Mutating a Minibinder Against Guanine Deaminase

The target is guanine deaminase from Chloroflexota.

Target sequence: MAHEDFMREAIKEGRTALESGNRPFACVLIKDGQVVARSYNRVVEDQDPTSHAELNIVRSFCSENRITDLSDYAMYTDAEPCAMCSSAIAWANLSMVAFGADRNDGPFDYPRQVDLSCEEVIRRSGRQVKVVPHILREECAALFKEFSQT

Starting binder sequence: NRRNLYDGETEEERRERQREFVKAFRKFVREYFEENGLDPKLPIEYSEQVYGQLLKEGIEFSPEGLREAERRFIEYLANQ

Predicted complex (target, then binder):
Amino acid sequence: MAHEDFMREAIKEGRTALESGNRPFACVLIKDGQVVARSYNRVVEDQDPTSHAELNIVRSFCSENRITDLSDYAMYTDAEPCAMCSSAIAWANLSMVAFGADRNDGPFDYPRQVDLSCEEVIRRSGRQVKVVPHILREECAALFKEFSQT
Amino acid sequence: NRRNLYDGETEEERRERQREFVKAFRKFVREYFEENGLDPKLPIEYSEQVYGQLLKEGIEFSPEGLREAERRFIEYLANQ
Repeated sequence: MAHEDFMREAIKEGRTALESGNRPFACVLIKDGQVVARSYNRVVEDQDPTSHAELNIVRSFCSENRITDLSDYAMYTDAEPCAMCSSAIAWANLSMVAFGADRNDGPFDYPRQVDLSCEEVIRRSGRQVKVVPHILREECAALFKEFSQT
Repeated sequence: NRRNLYDGETEEERRERQREFVKAFRKFVREYFEENGLDPKLPIEYSEQVYGQLLKEGIEFSPEGLREAERRFIEYLANQ
């Protein structure tokens, strides 16, 4: 299945991040059925509280390719984007964002995210980004549970 | 792209060495908390702060680097 295959690519990137001492939040960018970019959370590595996988992939891919509109692209991310990243997704005008585990999955000890769901942020943006929740939800949540126990 | 890469080492081998370093450091942190009667569920942020700084400084993923990471963690806690 195409959705699940791409989400497994995000999960693979998240596991690599976990093994390097970073948080296992990761995403991939898809165009024409192919992975064209990968990113993971670099908050620890960069010492930057905004260095989220989704924000990083939008910033780096757009700057590297000299484009500002990602309407031909889809994102698969192992965790529901926070309000910051959801806004970046909307500003980049992605055709779709699919996520695995949502904000209520997993035992996180981190401070609460901004209390706005990805779907709500996208809806308020007026952009036509399709939001597809819960692709491989249990696999994504298991990775985060593993992280919380290490 | 040569950071923390030994002569003749592949990137995959370096990643494996980093994985073992991270595993050992996290084990040290957990054992240190337990041994000193500290809450073993203290936020992971403490170890992330120390590890993130060490990464920025280019810590070597080696036994010597691990000892330095352990020392820096103890210093960090002492100053909290």

All structures and binding changes described here are computed predictions, and none has been confirmed by measurement.

In round 1, is Q18L, in the binder's first helix, predicted to improve on the starting design, our initial reference?

Prediction: No, it is predicted worse. Q18 rests against target S20 and hydrogen-bonds to its backbone. Leucine keeps the packing but has no polar group to make the bond, which probably contributes to the loss. Binder Y51 also stops packing on target S20, and binder L55 leaves target E45.

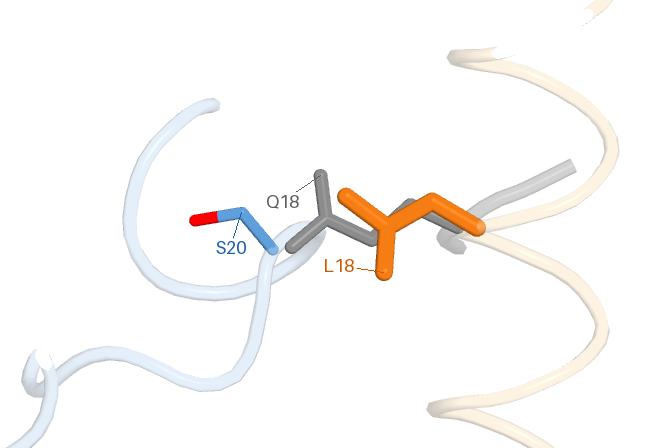
Q18L beside target S20, with the old side chain in gray, the new one in orange and the target in blue. These views use one predicted model apiece and draw its polar contacts as dashes; only those that persist from model to model count as bonds in the text.

Should round 2's pairing of E45D and L55N, both in the binder's second helix, be considered a gain-of-binding variant?

Prediction: No, it is expected to lose a great deal of binding. In the reference, binder E45 lies against target Y110, and binder L55 against target E45. Aspartate shortens one side chain and asparagine makes the other polar. The variant cannot be placed reliably on the target, and the two mutations' effects cannot be separated.

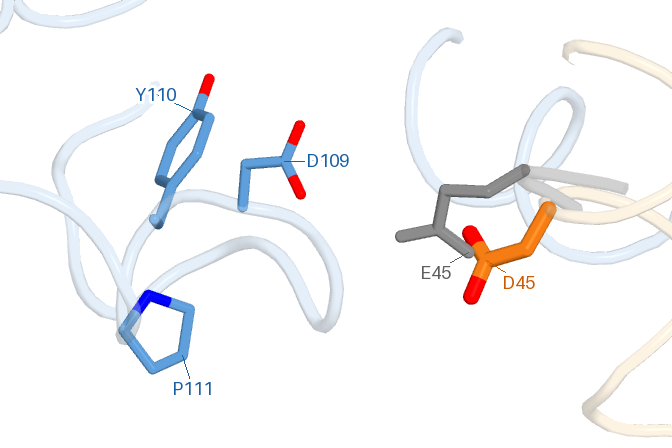
E45D with target D109, Y110 and P111.

What's the likely effect of Y51S, in the binder's second helix, in round 3?

Prediction: Likely a large loss in binding. Y51 covers target S20 and G21 and hydrogen-bonds to the S20 backbone. With serine, no dependable binding arrangement emerges. Serine also has a hydroxyl, but presumably holds it too close to the helix to reach, and it offers no ring for packing.

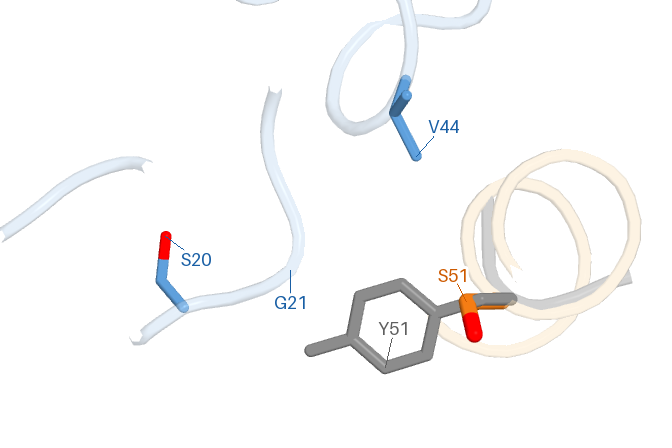
Y51S, overlaid on the reference pose, with target S20, G21 and V44.

Is round 4's Q49Y variant, also in the second helix, predicted to be the better binder?

Prediction: No, it is predicted comparable, and the reference stays. Glutamine only grazes target Q47, and tyrosine does the same. At this edge of the interface, a larger aromatic side chain seems to find nothing more to hold.

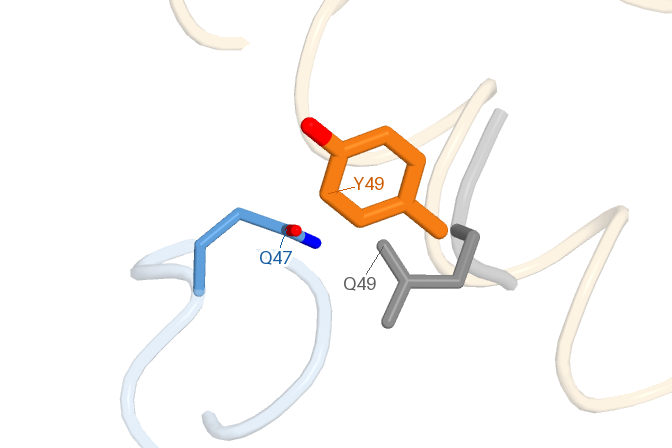
Q49Y near target Q47.

In round 5, should Y51G be expected to gain binding?

Prediction: No, modelled binding falls steeply. Glycine removes the side chain that lay over target S20 and G21, and the binder's placement becomes uncertain. Glycine can also loosen a helix, but since serine fares badly too, the missing tyrosine is the simpler explanation.

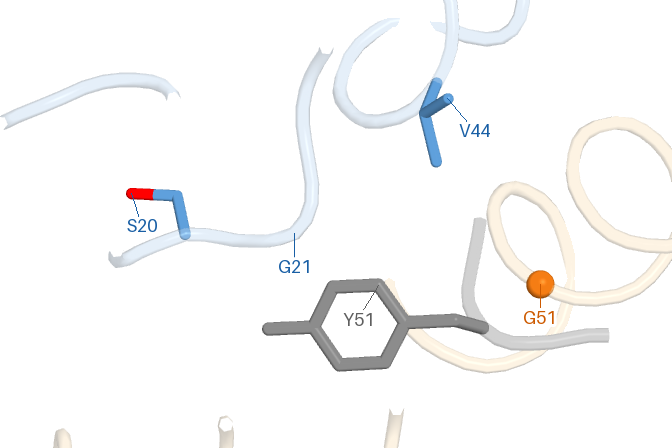
Y51G with target S20, G21 and V44.

What's the likely effect of round 6's R19K, in the binder's first helix?

Prediction: Likely a large gain in binding, and this variant becomes the reference. Arginine and lysine both pack against target E19 and form a salt bridge with it, so these contacts do not explain the gain. Lysine's shorter side chain and compact charged tip may simply fit better.

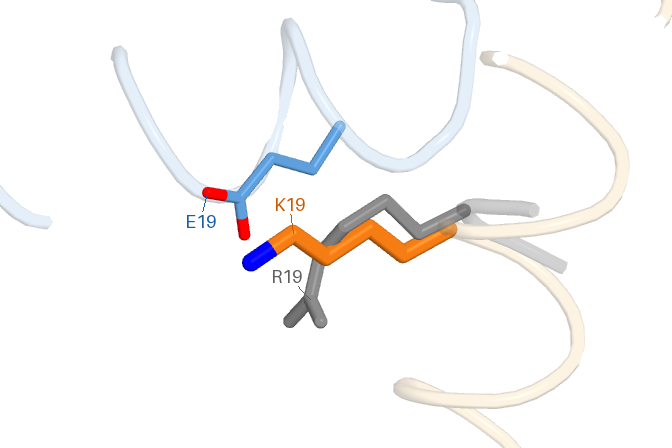
R19K beside target E19.

Does round 7's Y46H, in the binder's second helix, make a better predicted binder than the K19 reference?

Prediction: No, the two come out about level, and Y46 stays. Neither tyrosine nor histidine touches the target consistently. A residue can sit on a binding helix and still take little part in the interface.

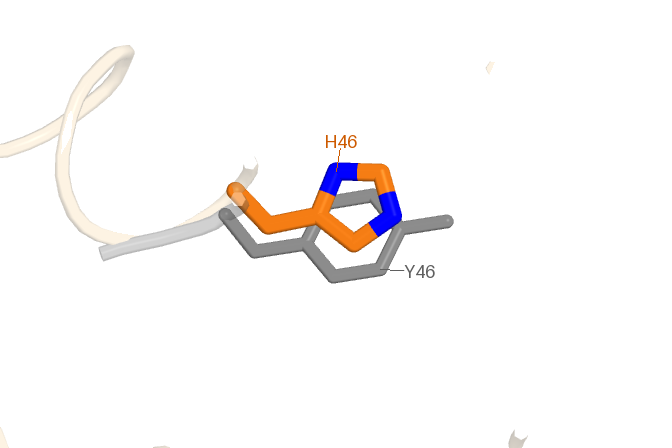
Y46H, with no target residue close enough to draw.

Should V22H, made in the binder's first helix in round 8, count as a gain-of-binding variant?

Prediction: No, it is computed to bind far more weakly. Valine nestles against target S20 and G21, whereas histidine touches only G21. Elsewhere, binder R26 loses its hydrogen bond to the target L18 backbone, binder I44 comes off target S148, and binder E48 stops packing on target R23. The larger, polar ring probably fits poorly here and unsettles its surroundings.

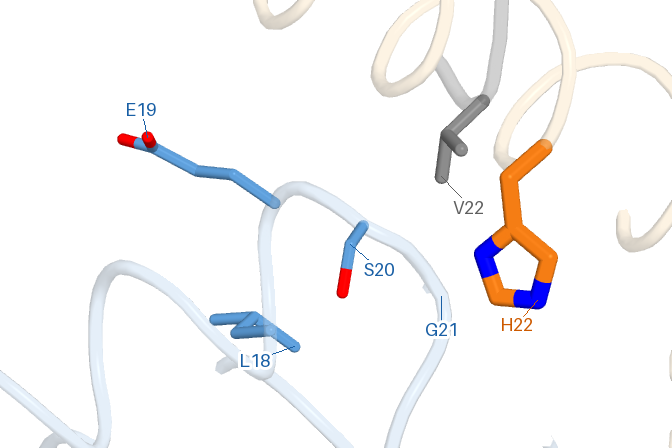
V22H with target L18, E19, S20 and G21.

In round 9, what is K19M likely to do?

Prediction: It likely weakens binding sharply. Methionine is long and flexible like lysine and still lies against target E19, but it is uncharged, so the salt bridge disappears. Binder Y51 also loses its packing on target S20. The comparison suggests that packing alone is not enough opposite this glutamate.

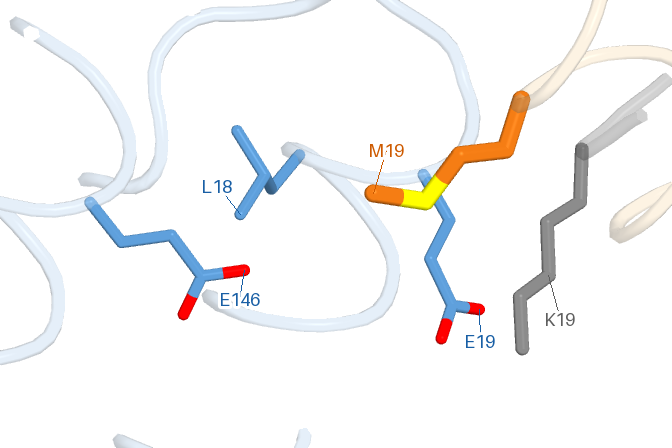
K19M with target L18, E19 and E146.

Is round 10's E48N variant, in the binder's second helix, predicted to bind better?

Prediction: No, it is predicted far worse. E48 forms a salt bridge with target R23 and packs against both R23 and V44. The shorter, neutral asparagine keeps only V44, and binder I44 loses touch with target S148. Binder R26 gains a hydrogen bond to the target G21 backbone, but this apparently cannot make up for the loss.

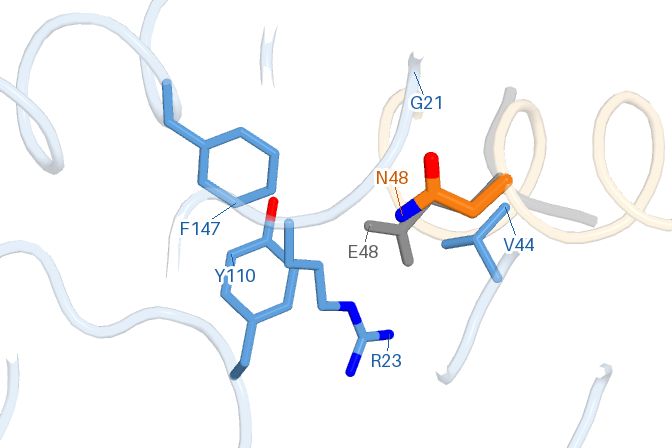
E48N with target G21, R23, V44, Y110 and F147.

Should round 11's E48F be considered a gain-of-binding variant?

Prediction: No, a large loss is expected. Phenylalanine packs on target R23 and V44 and also reaches F147, but it cannot form the salt bridge. The bond from binder R26 to target L18 goes, as does binder I44's contact with target S148. Both replacements tried at position 48 remove the negative charge, so pairing with R23 seems to matter more than added packing.

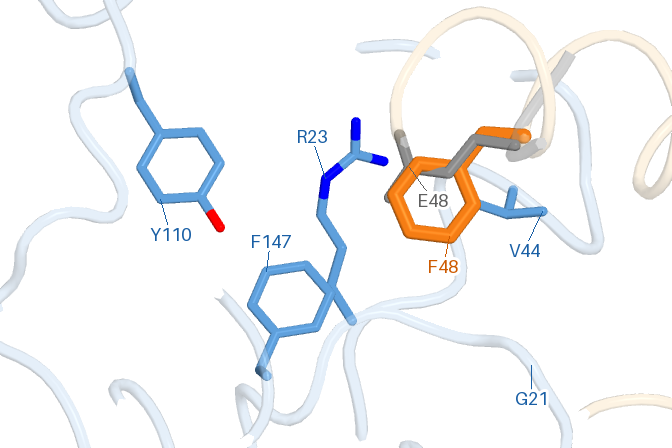
E48F with target G21, R23, V44, Y110 and F147.

What's the likely effect of combining R26D and R30H, both in the binder's first helix, in round 12?

Prediction: Likely a severe loss in binding. R26 hydrogen-bonds to the backbone of target L18 and leans on T150, while R30 only brushes target Q149 and T150. The variant has no trustworthy modelled position. Aspartate lacks arginine's reach and hydrogen-bond donors, making R26D a plausible cause, but R30H may share the responsibility.

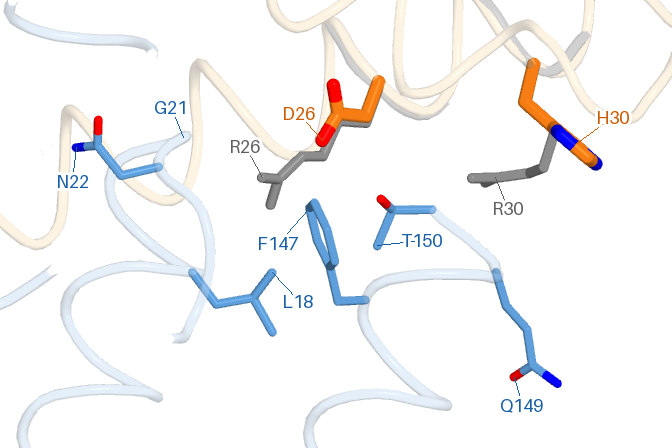
R26D and R30H, overlaid on the reference pose, with target L18, G21, N22, F147, Q149 and T150.

In round 13, is the V22N variant predicted to be the better binder?

Prediction: No, it is predicted much worse. Asparagine is close to valine in size, yet it puts a polar amide where valine met target S20 and G21, and the model no longer settles on a convincing complex. Together with V22H, this suggests that the spot prefers a compact, nonpolar side chain.

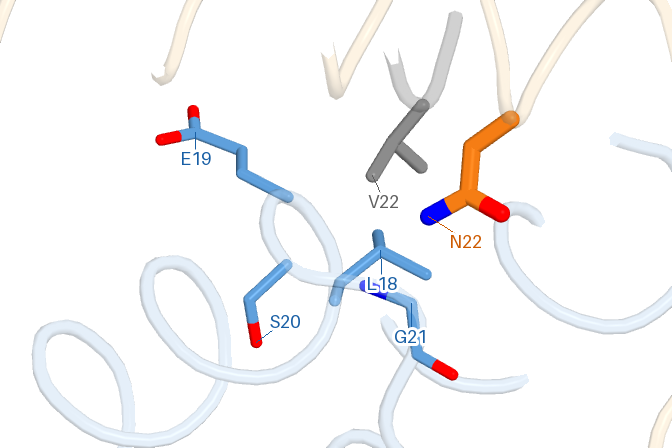
V22N with target L18, E19, S20 and G21.

Should round 14's combination of R26E in the binder's first helix and G52P in its second be expected to gain binding?

Prediction: No, computed binding drops heavily, and the binder's position is unresolved. Glutamate cannot donate the hydrogen bond that R26 gives to the target L18 backbone. G52 has only glancing contact with target V44 and Q47, but proline there could distort the helix right beside binder Y51. Either mutation might account for the result.

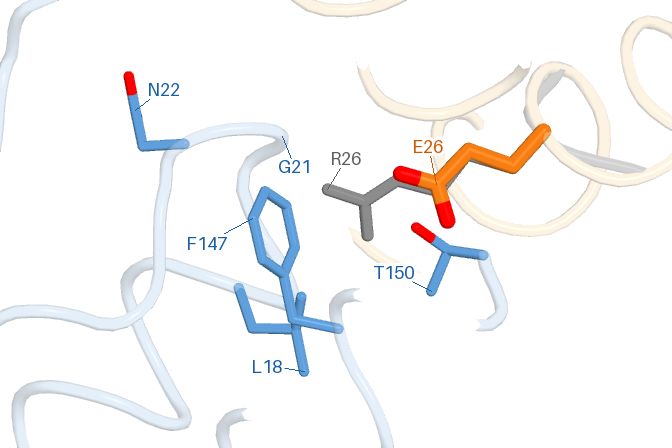
R26E, overlaid on the reference pose, with target L18, G21, N22, F147 and T150.

What's the likely effect of round 15's Y6R, in a binder loop, together with F73I, in its third helix?

Prediction: Likely a gain in binding, and both mutations join K19 in the reference. Neither position makes lasting contact with the target before or after, so the contacts offer no explanation. An indirect effect on the binder's shape or charge is possible, and neither mutation can be credited alone.

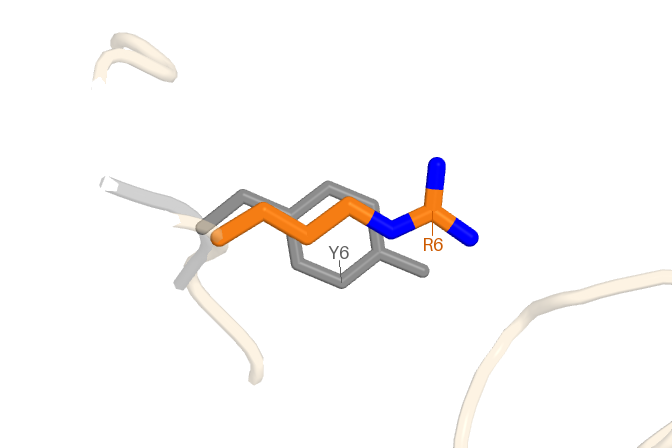
Y6R, with no target residue near enough to be shown.

Is round 16's variant, carrying R26L and G52W, predicted to bind better than this updated reference?

Prediction: No, it is predicted far worse, with no reliable placement on the target. Leucine cannot replace R26's hydrogen bond to target L18, and tryptophan may crowd target V44 and Q47, which glycine only skims. Every variant that replaces R26 so far fares badly, but each includes another mutation, so the arginine's importance remains an inference.

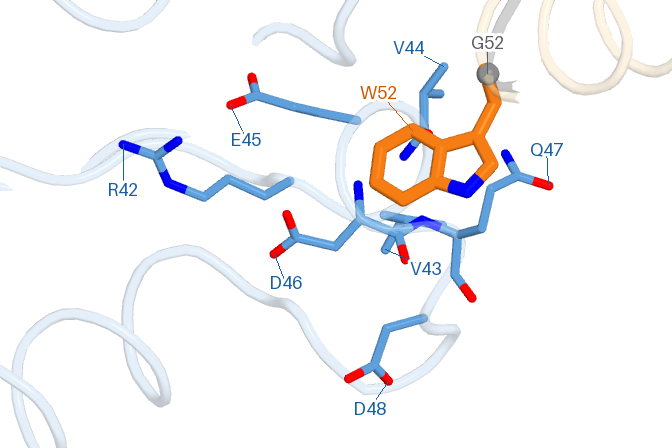
G52W, overlaid on the reference pose, with target R42, V43, V44, E45, D46, Q47 and D48.

In round 17, should K19R be considered a gain-of-binding variant?

Prediction: No, it is expected to lose binding by a wide margin. Arginine retains both the packing and the salt bridge with target E19, so again the contacts leave the difference unexplained. The result mirrors round 6, now with R6 and I73 present, and supports a preference for lysine that goes beyond its charge.

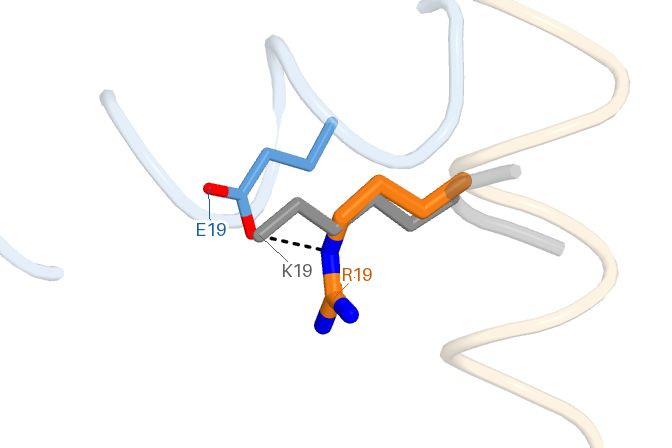
K19R beside target E19.

What is round 18's Q18M likely to do?

Prediction: It likely causes a large loss in binding. Methionine has roughly glutamine's reach and still packs on target S20, but the hydrogen bond to that residue's backbone is gone. Leucine gives up the same bond in round 1, which points to glutamine's amide as the useful feature.

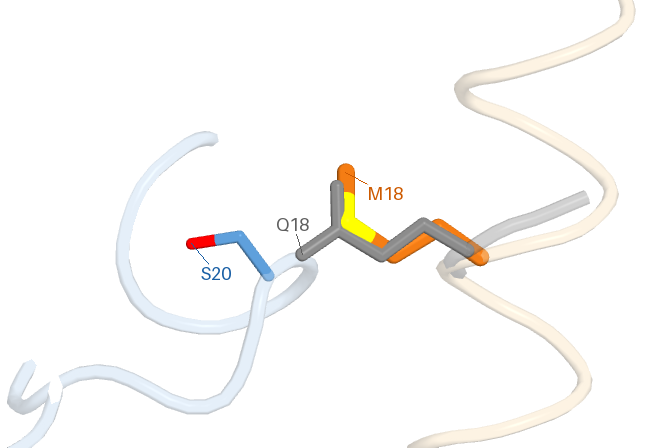
Q18M beside target S20.

Is round 19's P43R variant, in the binder's second helix, predicted to be the better binder?

Prediction: Yes, it is predicted better and becomes the reference. Proline makes no consistent contact with the target, whereas arginine hydrogen-bonds to the backbone of target S148 and T150. Its long side chain and donor-rich tip suit the backbone oxygens available at the end of the target chain, which probably explains the gain.

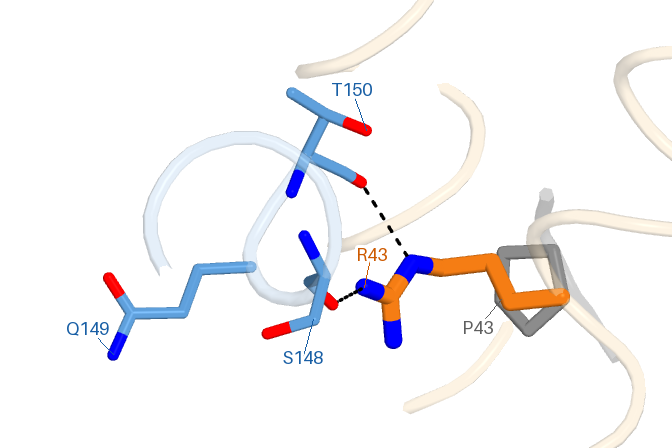
P43R with target S148, Q149 and T150.

The best design overall carries Y6R, R19K, P43R and F73I. It is predicted to bind far better than the starting design, and its interface is modelled with confidence.

Final binder sequence: NRRNLRDGETEEERRERQKEFVKAFRKFVREYFEENGLDPKLRIEYSEQVYGQLLKEGIEFSPEGLREAERRIIEYLANQ

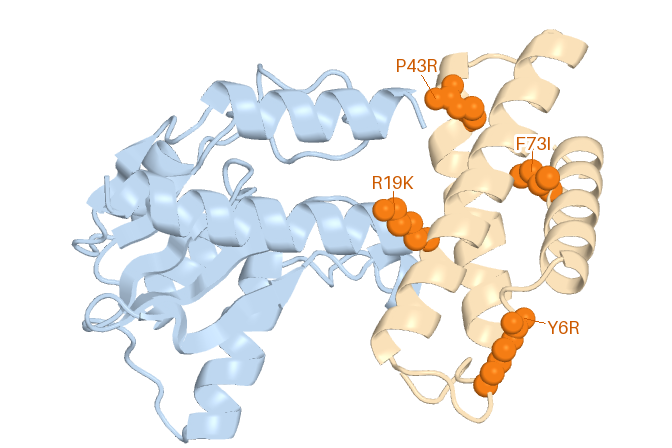
The final complex, with the target in pale blue, the binder in pale orange and the side chains that differ from the start as orange spheres.

So what does this target want from a binder? Around target L18 to G21, the predictions favor close packing combined with hydrogen bonds to the backbone. Binder position 18 does best with glutamine's amide, position 22 with a small nonpolar valine, and position 51 with tyrosine's ring and hydroxyl. Arginine at binder position 26 bonds to target L18 and appears worth keeping, though it is never changed alone.

They also favor complementary charges: lysine at binder position 19 facing target E19, and glutamate at binder position 48 facing target R23. At the end of the target chain, they favor arginine at binder position 43 to bond with the S148 and T150 backbone, while binder I44, never varied, packs on target F147 and S148. Binder R6 and I73 are favored as a pair for reasons the contacts do not reveal, and the mutations tried at positions 46 and 49 make little difference.

The predictions argue against nonpolar residues at binder position 18, methionine or even arginine at 19, polar or bulky residues at 22, removing the charge at 48, and shrinking Y51. They also advise caution with binder E45, G52 and L55, whose replacements fare poorly, though only ever alongside another mutation.